# Reshaping a minibinder against a Saccharothrix transcriptional regulator

The target is a transcriptional regulator from Saccharothrix, or possibly one domain of it.

Target sequence: MTGYTIRLRTIPFAKAMLLAGFRSDYVLSKAMGVNRTTVTRVRTGELNPGAAFVAGALTALSPLDFDDLFEIVRP

Starting minibinder: MNRFRDFRRRLRKLLQKIKAFKESLRRGGPPHGSPPPGFSYDELISAIKSFIQEVSSVSPSSSSSDDDDADIDAFKFFARFLIRKLQRIAAA

Predicted starting complex, target first:
């Protein structure tokens, strides 16, 4: 098994959430159905995005896709 | 007239067209640059560049609206991002 992980593209994500009208981590977290602290930690790079974050982000920031907001990296 | 709402709508439509372009390439096999009916690679690039030009013609003012400045920067950034995305799709 290869050890792939997901990394947030922090700058594109920040611009995308602003353009979608989510002006704070709190507002975005409500739209995504995740804890605000998870949103904050993922956006600061303290936490890698998990499945719930990815699914919520793709839903809330549609029609952006995975490659717009995330990258797959091999540590 | 709320031009930022208009800019958001136009950008979302461009993104949807780029997504459809990418999907047509995946179904049509290796990249040869044939988009779905109605849009070519060149037409998409021109549309995005025209959008950037229009956003750039909006004068930033010394007004108290920090949200307007952030929105303008976000539109410019994302439009350039869409060009790079389209170039990557066409090169794949």
């Amino acid at each position: 098994m290869t050890g792939y992980t997901i990394r947030l593209r922090t700058i594109p994500f920040a611009k995308a959430m602003l353009l979608a009208g989510f002006r704070s981590d709190y507002v975005l977290s409500k739209a995504m159905g995740v804890n605000r602290t998870t949103v904050t930690r993922v956006r600061t790079g303290e936490l890698n995005p998990g499945a719930a974050f990815v699914a919520g982000a793709l839903t809330a920031l549609s029609p952006l896709d995975f490659d717009d907001l995330f990258e797959i990296v091999r540590p | 007239m709320n031009r930022f709402r208009d800019f958001r709508r136009r950008l979302r439509k461009l993104l949807q067209k780029i997504k459809a372009f990418k999907e047509s390439l995946r179904r049509g096999g290796p990249p040869h640059g044939s988009p779905p009916p109605g849009f070519s690679y060149d037409e998409l690039i021109s549309a995005i560049k025209s959008f950037i030009q229009e956003v750039s013609s909006v004068s930033p003012s010394s007004s108290s609206s920090d949200d307007d400045d952030a929105d303008i920067d976000a539109f410019k950034f994302f439009a350039r991002f869409l060009i790079r995305k389209l170039q990557r799709i066409a090169a794949a």

However plausible they seem, all structures and binding effects described here were computed rather than measured.

## The surface around target Pro63 and Asp68

The first variant changed binder Leu15 to Tyr, a swap expected to make little difference. Leucine in helix 1 had rested against target Pro63. Tyrosine kept that contact, reached Leu64 and hydrogen-bonded to Asp68, while binder Arg12 met Pro63 and binder Phe77 lost target Ile11. The added contacts brought no clear benefit, so the starting design remained the current lead.

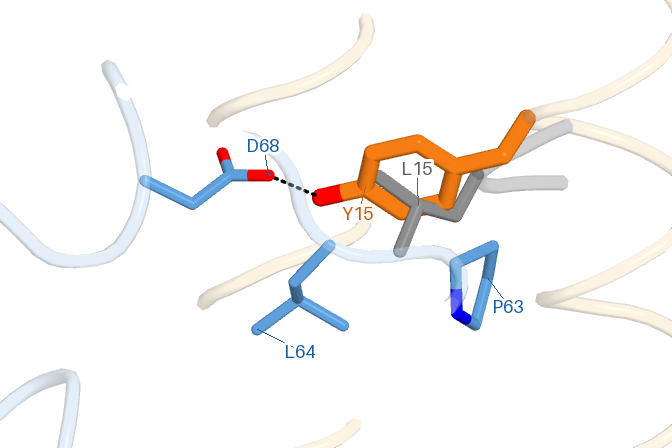
Binder Leu15 to Tyr is shown beside target Pro63, Leu64 and Asp68, with the old side chain gray, the new one orange and target residues blue. Each close-up shows one of several predicted models, with close polar atoms joined by dashes; only those that persist from model to model count as bonds in the text.

Combining Leu15 to Val, Phe81 to Tyr and Arg88 to Glu in the binder was computed to be unfavorable. Leu15 had touched target Pro63 and Phe81 had lain against target Asp68, whereas Arg88 had no regular partner. The variant could not be placed reliably on the target. Shorter reach at 15 or extra negative charge near an acidic surface may have contributed, but neither was tested alone.

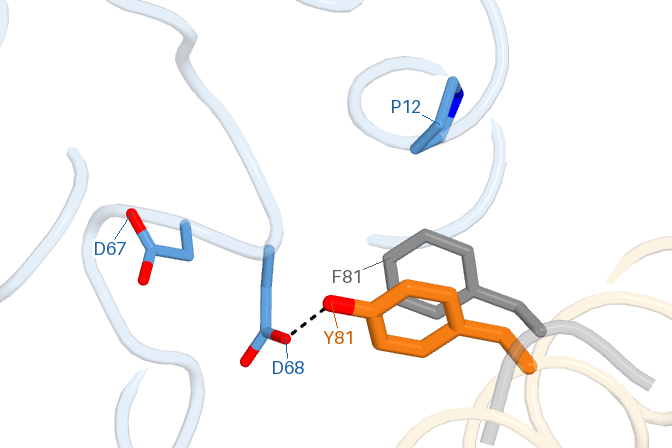
Binder Phe81 to Tyr appears with target Pro12, Asp67 and Asp68.

## The patch around target Leu18 and Leu19

Changing binder Ala74 to Val was expected to help. Alanine in helix 3 had touched target Leu19; valine met Leu18 instead, and binder Leu11 now settled against Leu19. A modestly larger hydrocarbon side chain probably covered this nonpolar patch better. The variant became the current lead.

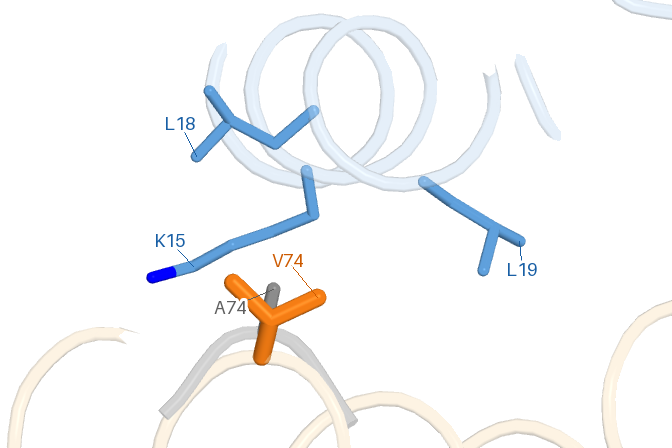
Binder Ala74 to Val is drawn with target Lys15, Leu18 and Leu19.

Three binder swaps, Arg8 to Tyr, Leu11 to Met and Lys85 to Leu, were together computed to be strongly unfavorable. Arg8 and Leu11 had both leaned on target Leu19, with Arg8 also hydrogen-bonding to its backbone, and Lys85 had formed salt bridges with target Asp65 and Asp68. No dependable binding geometry emerged. Leucine cannot pair with carboxylates, which offered one possible explanation among the three changes.

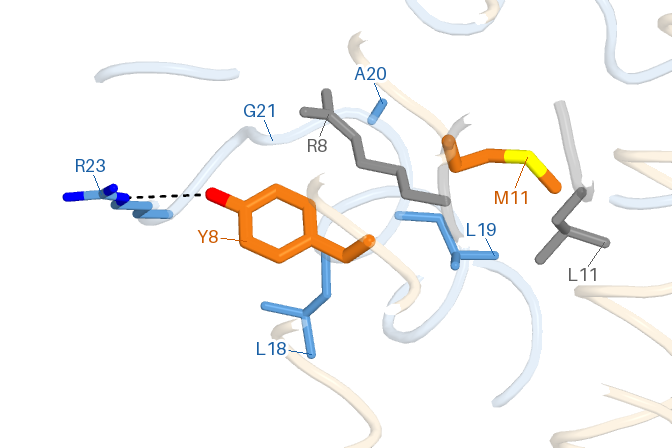
Binder Arg8 to Tyr and Leu11 to Met are shown near target Leu18, Leu19, Ala20, Gly21 and Arg23.

## The acidic edge and the nonpolar center

On its own, binder Lys22 to Glu was expected to hurt. In the current lead, this helix 1 lysine paired with target Asp65 and Asp67. After the swap, the binder's position became uncertain. Reversing the charge had probably turned attraction to the aspartates into repulsion.

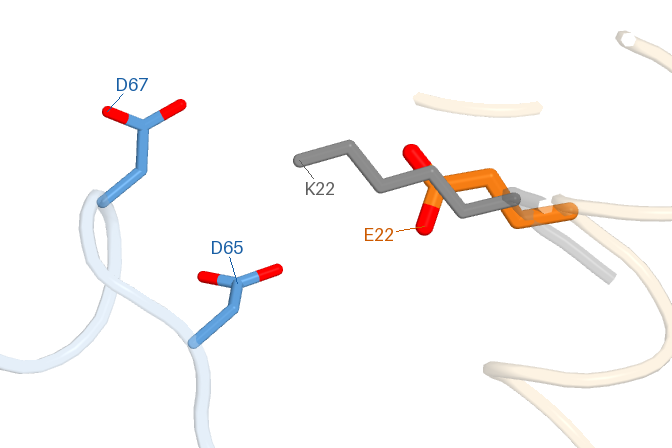
Binder Lys22 to Glu is shown with target Asp65 and Asp67.

Another single swap, binder Phe78 to Ile, was computed to be unfavorable. The ring had bridged target Lys15, Ala16 and Leu19 in a helix and Leu64 in a loop. With isoleucine, the model found no convincing arrangement. Hydrophobicity alone was apparently insufficient, since a shorter, branched side chain is unlikely to fill the space of a broad ring.

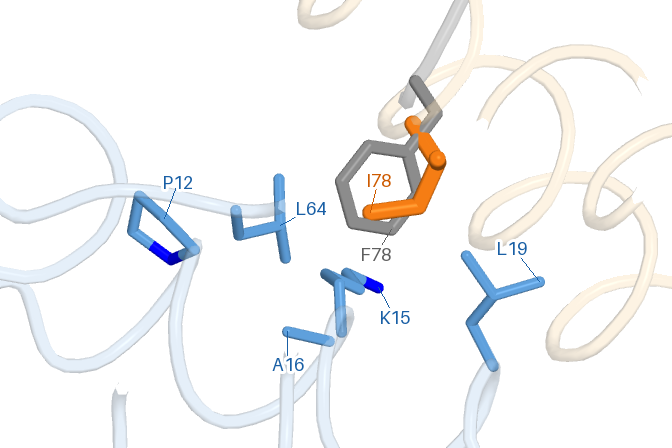
Binder Phe78 to Ile appears among target Pro12, Lys15, Ala16, Leu19 and Leu64.

## The facing sides of binder helices 1 and 3

A variant with binder Leu11 to Phe, Leu15 to Met and Lys19 to Phe was expected to hurt badly. Leu11 had contacted target Leu19, Leu15 had covered Pro63 and Leu64, and Lys19 had lain along Pro63. The new complex was too uncertain to interpret. Two added rings may have crowded the face of helix 1, although the methionine could also have mattered.

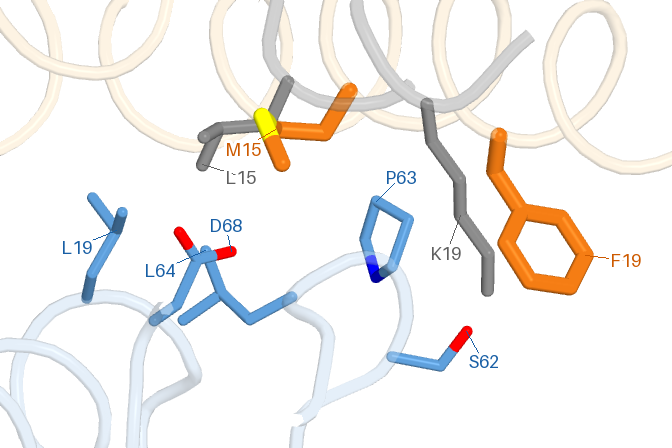
Binder Leu15 to Met and Lys19 to Phe are drawn with target Leu19, Ser62, Pro63, Leu64 and Asp68.

In binder helix 3, Val74 to Leu, Phe77 to His and Phe81 to Leu were jointly computed to be very unfavorable. The old residues had touched target Leu18, the Ile11–Pro12–Lys15 patch and Asp68, respectively. Their replacements yielded no trustworthy placement. A longer residue at 74 or a smaller, more polar ring at 77 might have spoiled the fit.

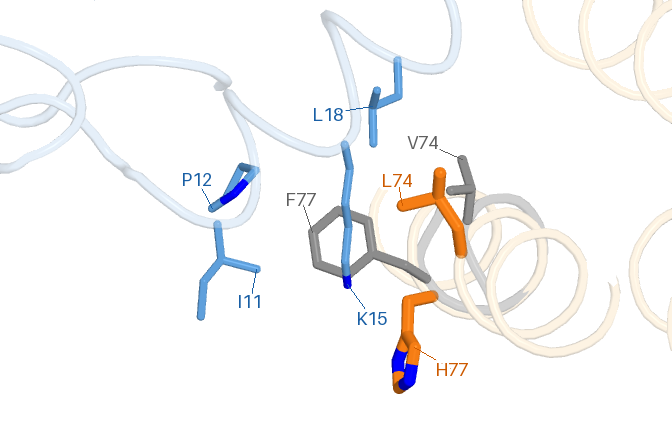
Binder Val74 to Leu and Phe77 to His are shown with target Ile11, Pro12, Lys15 and Leu18.

The combination of binder Gln16 to His, Lys19 to Ala and Phe81 to Leu was expected to help greatly. Histidine kept glutamine's contact with target Pro63, alanine only grazed that proline, and leucine still met Asp68. Elsewhere, binder Leu15 lost target Leu64, Lys22 lost its salt bridge to Asp67, and Phe77 lost Ile11, so the contacts did not explain the gain. Leu81 had also appeared in the preceding variant and was evidently acceptable in this setting. All three swaps entered the current lead.

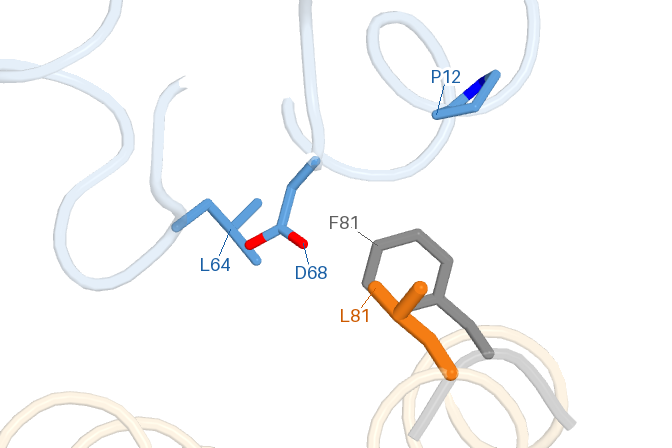
Binder Phe81 to Leu appears beside target Pro12, Leu64 and Asp68.

Changing binder Ala19 to Gln, Val74 to Tyr and Phe77 to Asn was computed to be highly unfavorable. Ala19 had brushed target Pro63, Val74 now nestled among Lys15, Leu18 and Leu19, and Phe77 covered Pro12 and Lys15. The variant had no well-defined position on the target. Tyrosine may have been too bulky for valine's niche, and asparagine too small and polar to replace a ring.

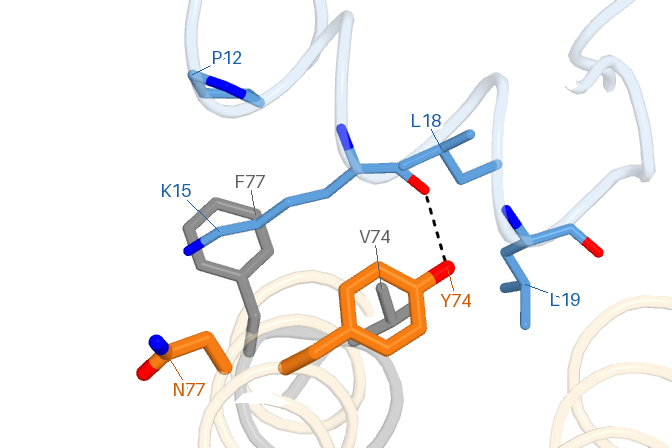
Binder Val74 to Tyr and Phe77 to Asn are drawn with target Pro12, Lys15, Leu18 and Leu19.

## Between target Leu19 and Ser62

Binder Arg12 to His alone was expected to hurt considerably. Arginine had hydrogen-bonded to the backbone of target Ser62, whereas histidine lay against Leu19. Binder Leu15 regained target Leu64, but Val74 lost Lys15. The polar ring may have been a poor partner for leucine, offering little in return for the lost hydrogen bond.

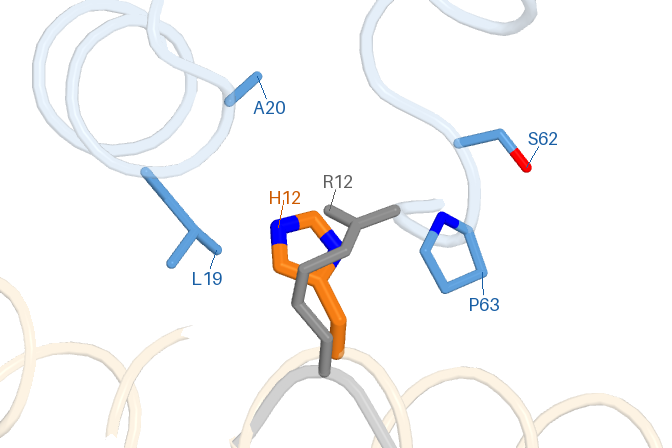
Binder Arg12 to His is shown with target Leu19, Ala20, Ser62 and Pro63.

Together, binder Leu11 to Val, Arg12 to Ile and Phe77 to Tyr were computed to be favorable. Valine stayed on target Leu19, isoleucine joined it there, and tyrosine preserved the ring contact with Pro12 and Lys15. Binder Arg8 gained contact with Leu19 and a hydrogen bond to the Ala20 backbone, while Leu15 reached Leu64. The Ser62 hydrogen bond was again absent, so its loss could be tolerated. Better nonpolar coverage of Leu19 was a plausible reason, though no swap could be credited alone. This variant became the current lead.

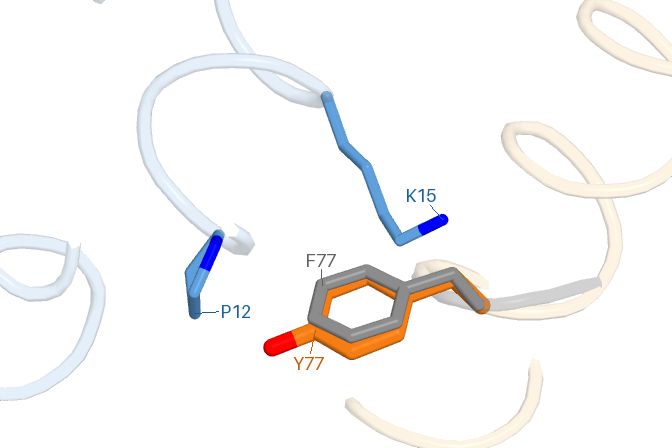
Binder Phe77 to Tyr appears against target Pro12 and Lys15.

## The supporting scaffold and the helix 1 face

The binder swaps Pro37 to Gly, Ser46 to Gly and Ile52 to Leu were expected to hurt severely. These positions, one in a loop and two in helix 2, had no lasting target contact before or after. Yet binder Ile12 lost target Leu19, Ala19 lost Pro63, and Lys22 lost Asp65. Flexible glycines may have loosened the scaffold that positioned helix 1.

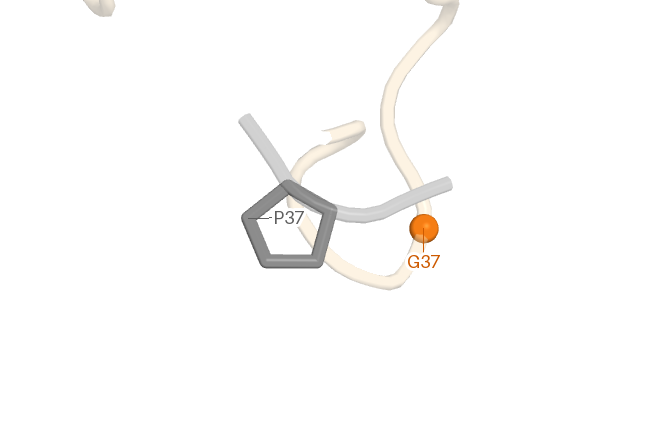
Binder Pro37 to Gly is shown with the old binder laid onto the new pose and no target residue near enough to draw.

A large unfavorable effect was computed for binder Val11 to Leu, Ile12 to Pro and Ala19 to Ser. Leucine retained target Leu19, but proline only skimmed Leu19 and Pro63, and serine had a weaker hold on Pro63 than alanine had. Binder Arg8 lost its Leu19 packing and Ala20 hydrogen bond, and Lys22 lost Asp65. Proline lacks the backbone NH that helices need, making it a likely but unproven culprit.

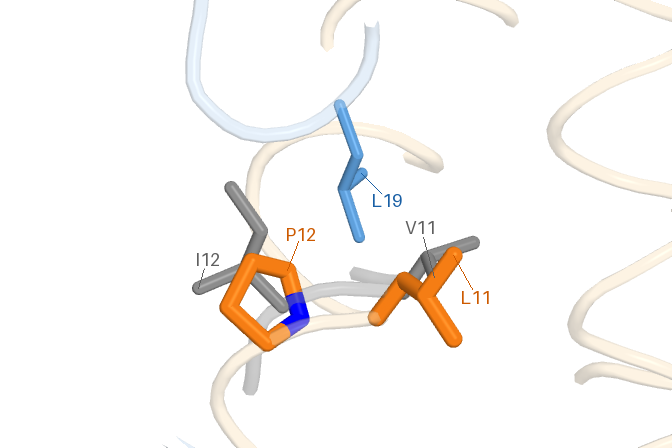
Binder Val11 to Leu and Ile12 to Pro are drawn beside target Leu19.

Changing binder Phe39 to Leu, Asp42 to Glu and Ser65 to Asn was expected to hurt substantially. None of these loop or helix 2 positions touched the target consistently in either design. Binder Lys85 lay closer against target Asp68, but Ala19 lost Pro63, Lys22 lost Asp65, and Val74 lost Lys15. The effect was presumably indirect, and its origin remained unclear.

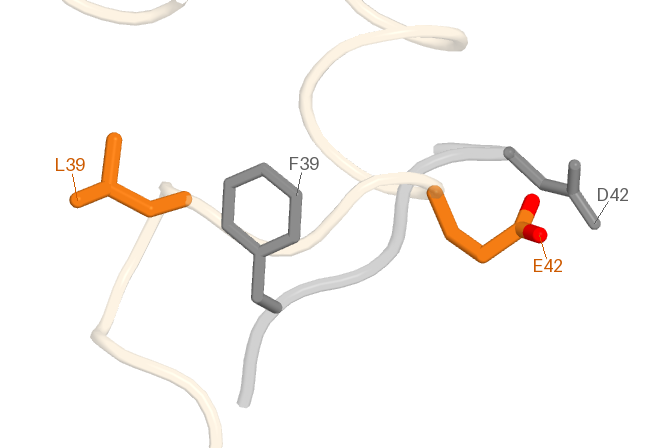
Binder Phe39 to Leu and Asp42 to Glu are shown with the old binder laid onto the new pose and no target residue within drawing range.

Binder Gln87 to Glu was computed to be unfavorable. Neither residue engaged the target steadily from helix 3, although binder Arg8 lost its hydrogen bond to target Ala20. The contacts did not reveal how the added charge acted at that distance.

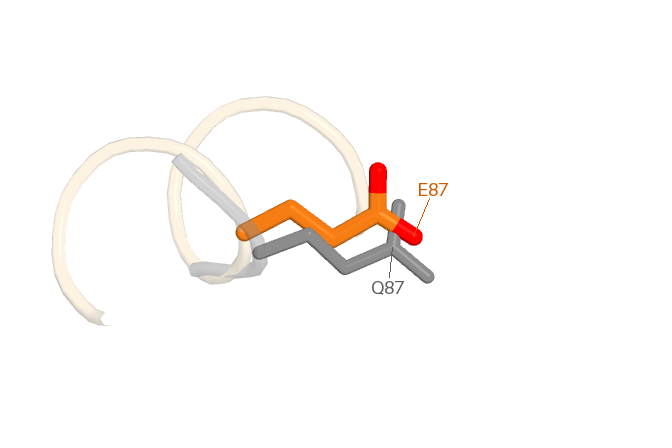
Binder Gln87 to Glu is shown with no target residue close enough to include.

## What the target wants from a binder

The best design overall carried Val11, Ile12, His16, Ala19, Val74, Tyr77 and Leu81. It was computed to be far more favorable than the start, with a confidently modelled interface.

Final sequence: MNRFRDFRRRVIKLLHKIAAFKESLRRGGPPHGSPPPGFSYDELISAIKSFIQEVSSVSPSSSSSDDDDADIDVFKYFARLLIRKLQRIAAA

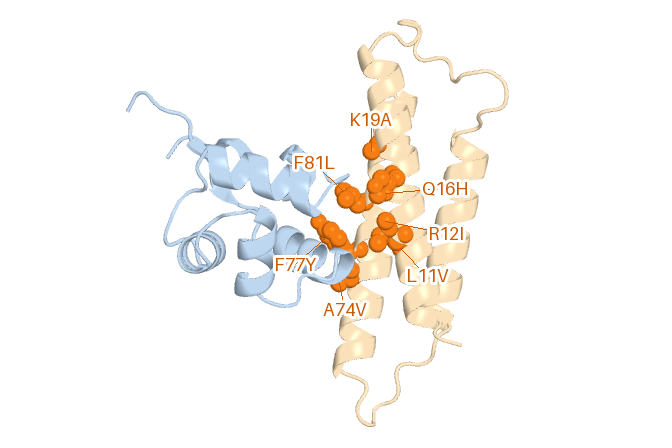
The whole final complex shows the target in pale blue, the binder in pale orange and the side chains that differ from the start as orange spheres.

The predictions favored a nonpolar center around target Leu19, built from binder Val11, Ile12, Val74, Phe75 and Phe78. The clearest evidence, from single swaps, supported valine over alanine at 74 and phenylalanine over isoleucine at 78. A large aromatic ring at binder 77 suited target Pro12 and Lys15, while binder Leu15, His16 and a small Ala19 covered the Pro63 loop.

At the edges, the predictions favored binder Arg8 for hydrogen bonds to the backbone of target Leu19 and Ala20, and positive charges at binder 22 and 85 facing Asp65 and Asp68. They argued against glutamate at binder 22 or 87 and histidine at 12. Combined swaps also suggested, less certainly, avoiding residues larger than valine at 74, small polar residues at 77, added rings at 11 and 19, proline within helix 1 and new glycines in the supporting scaffold.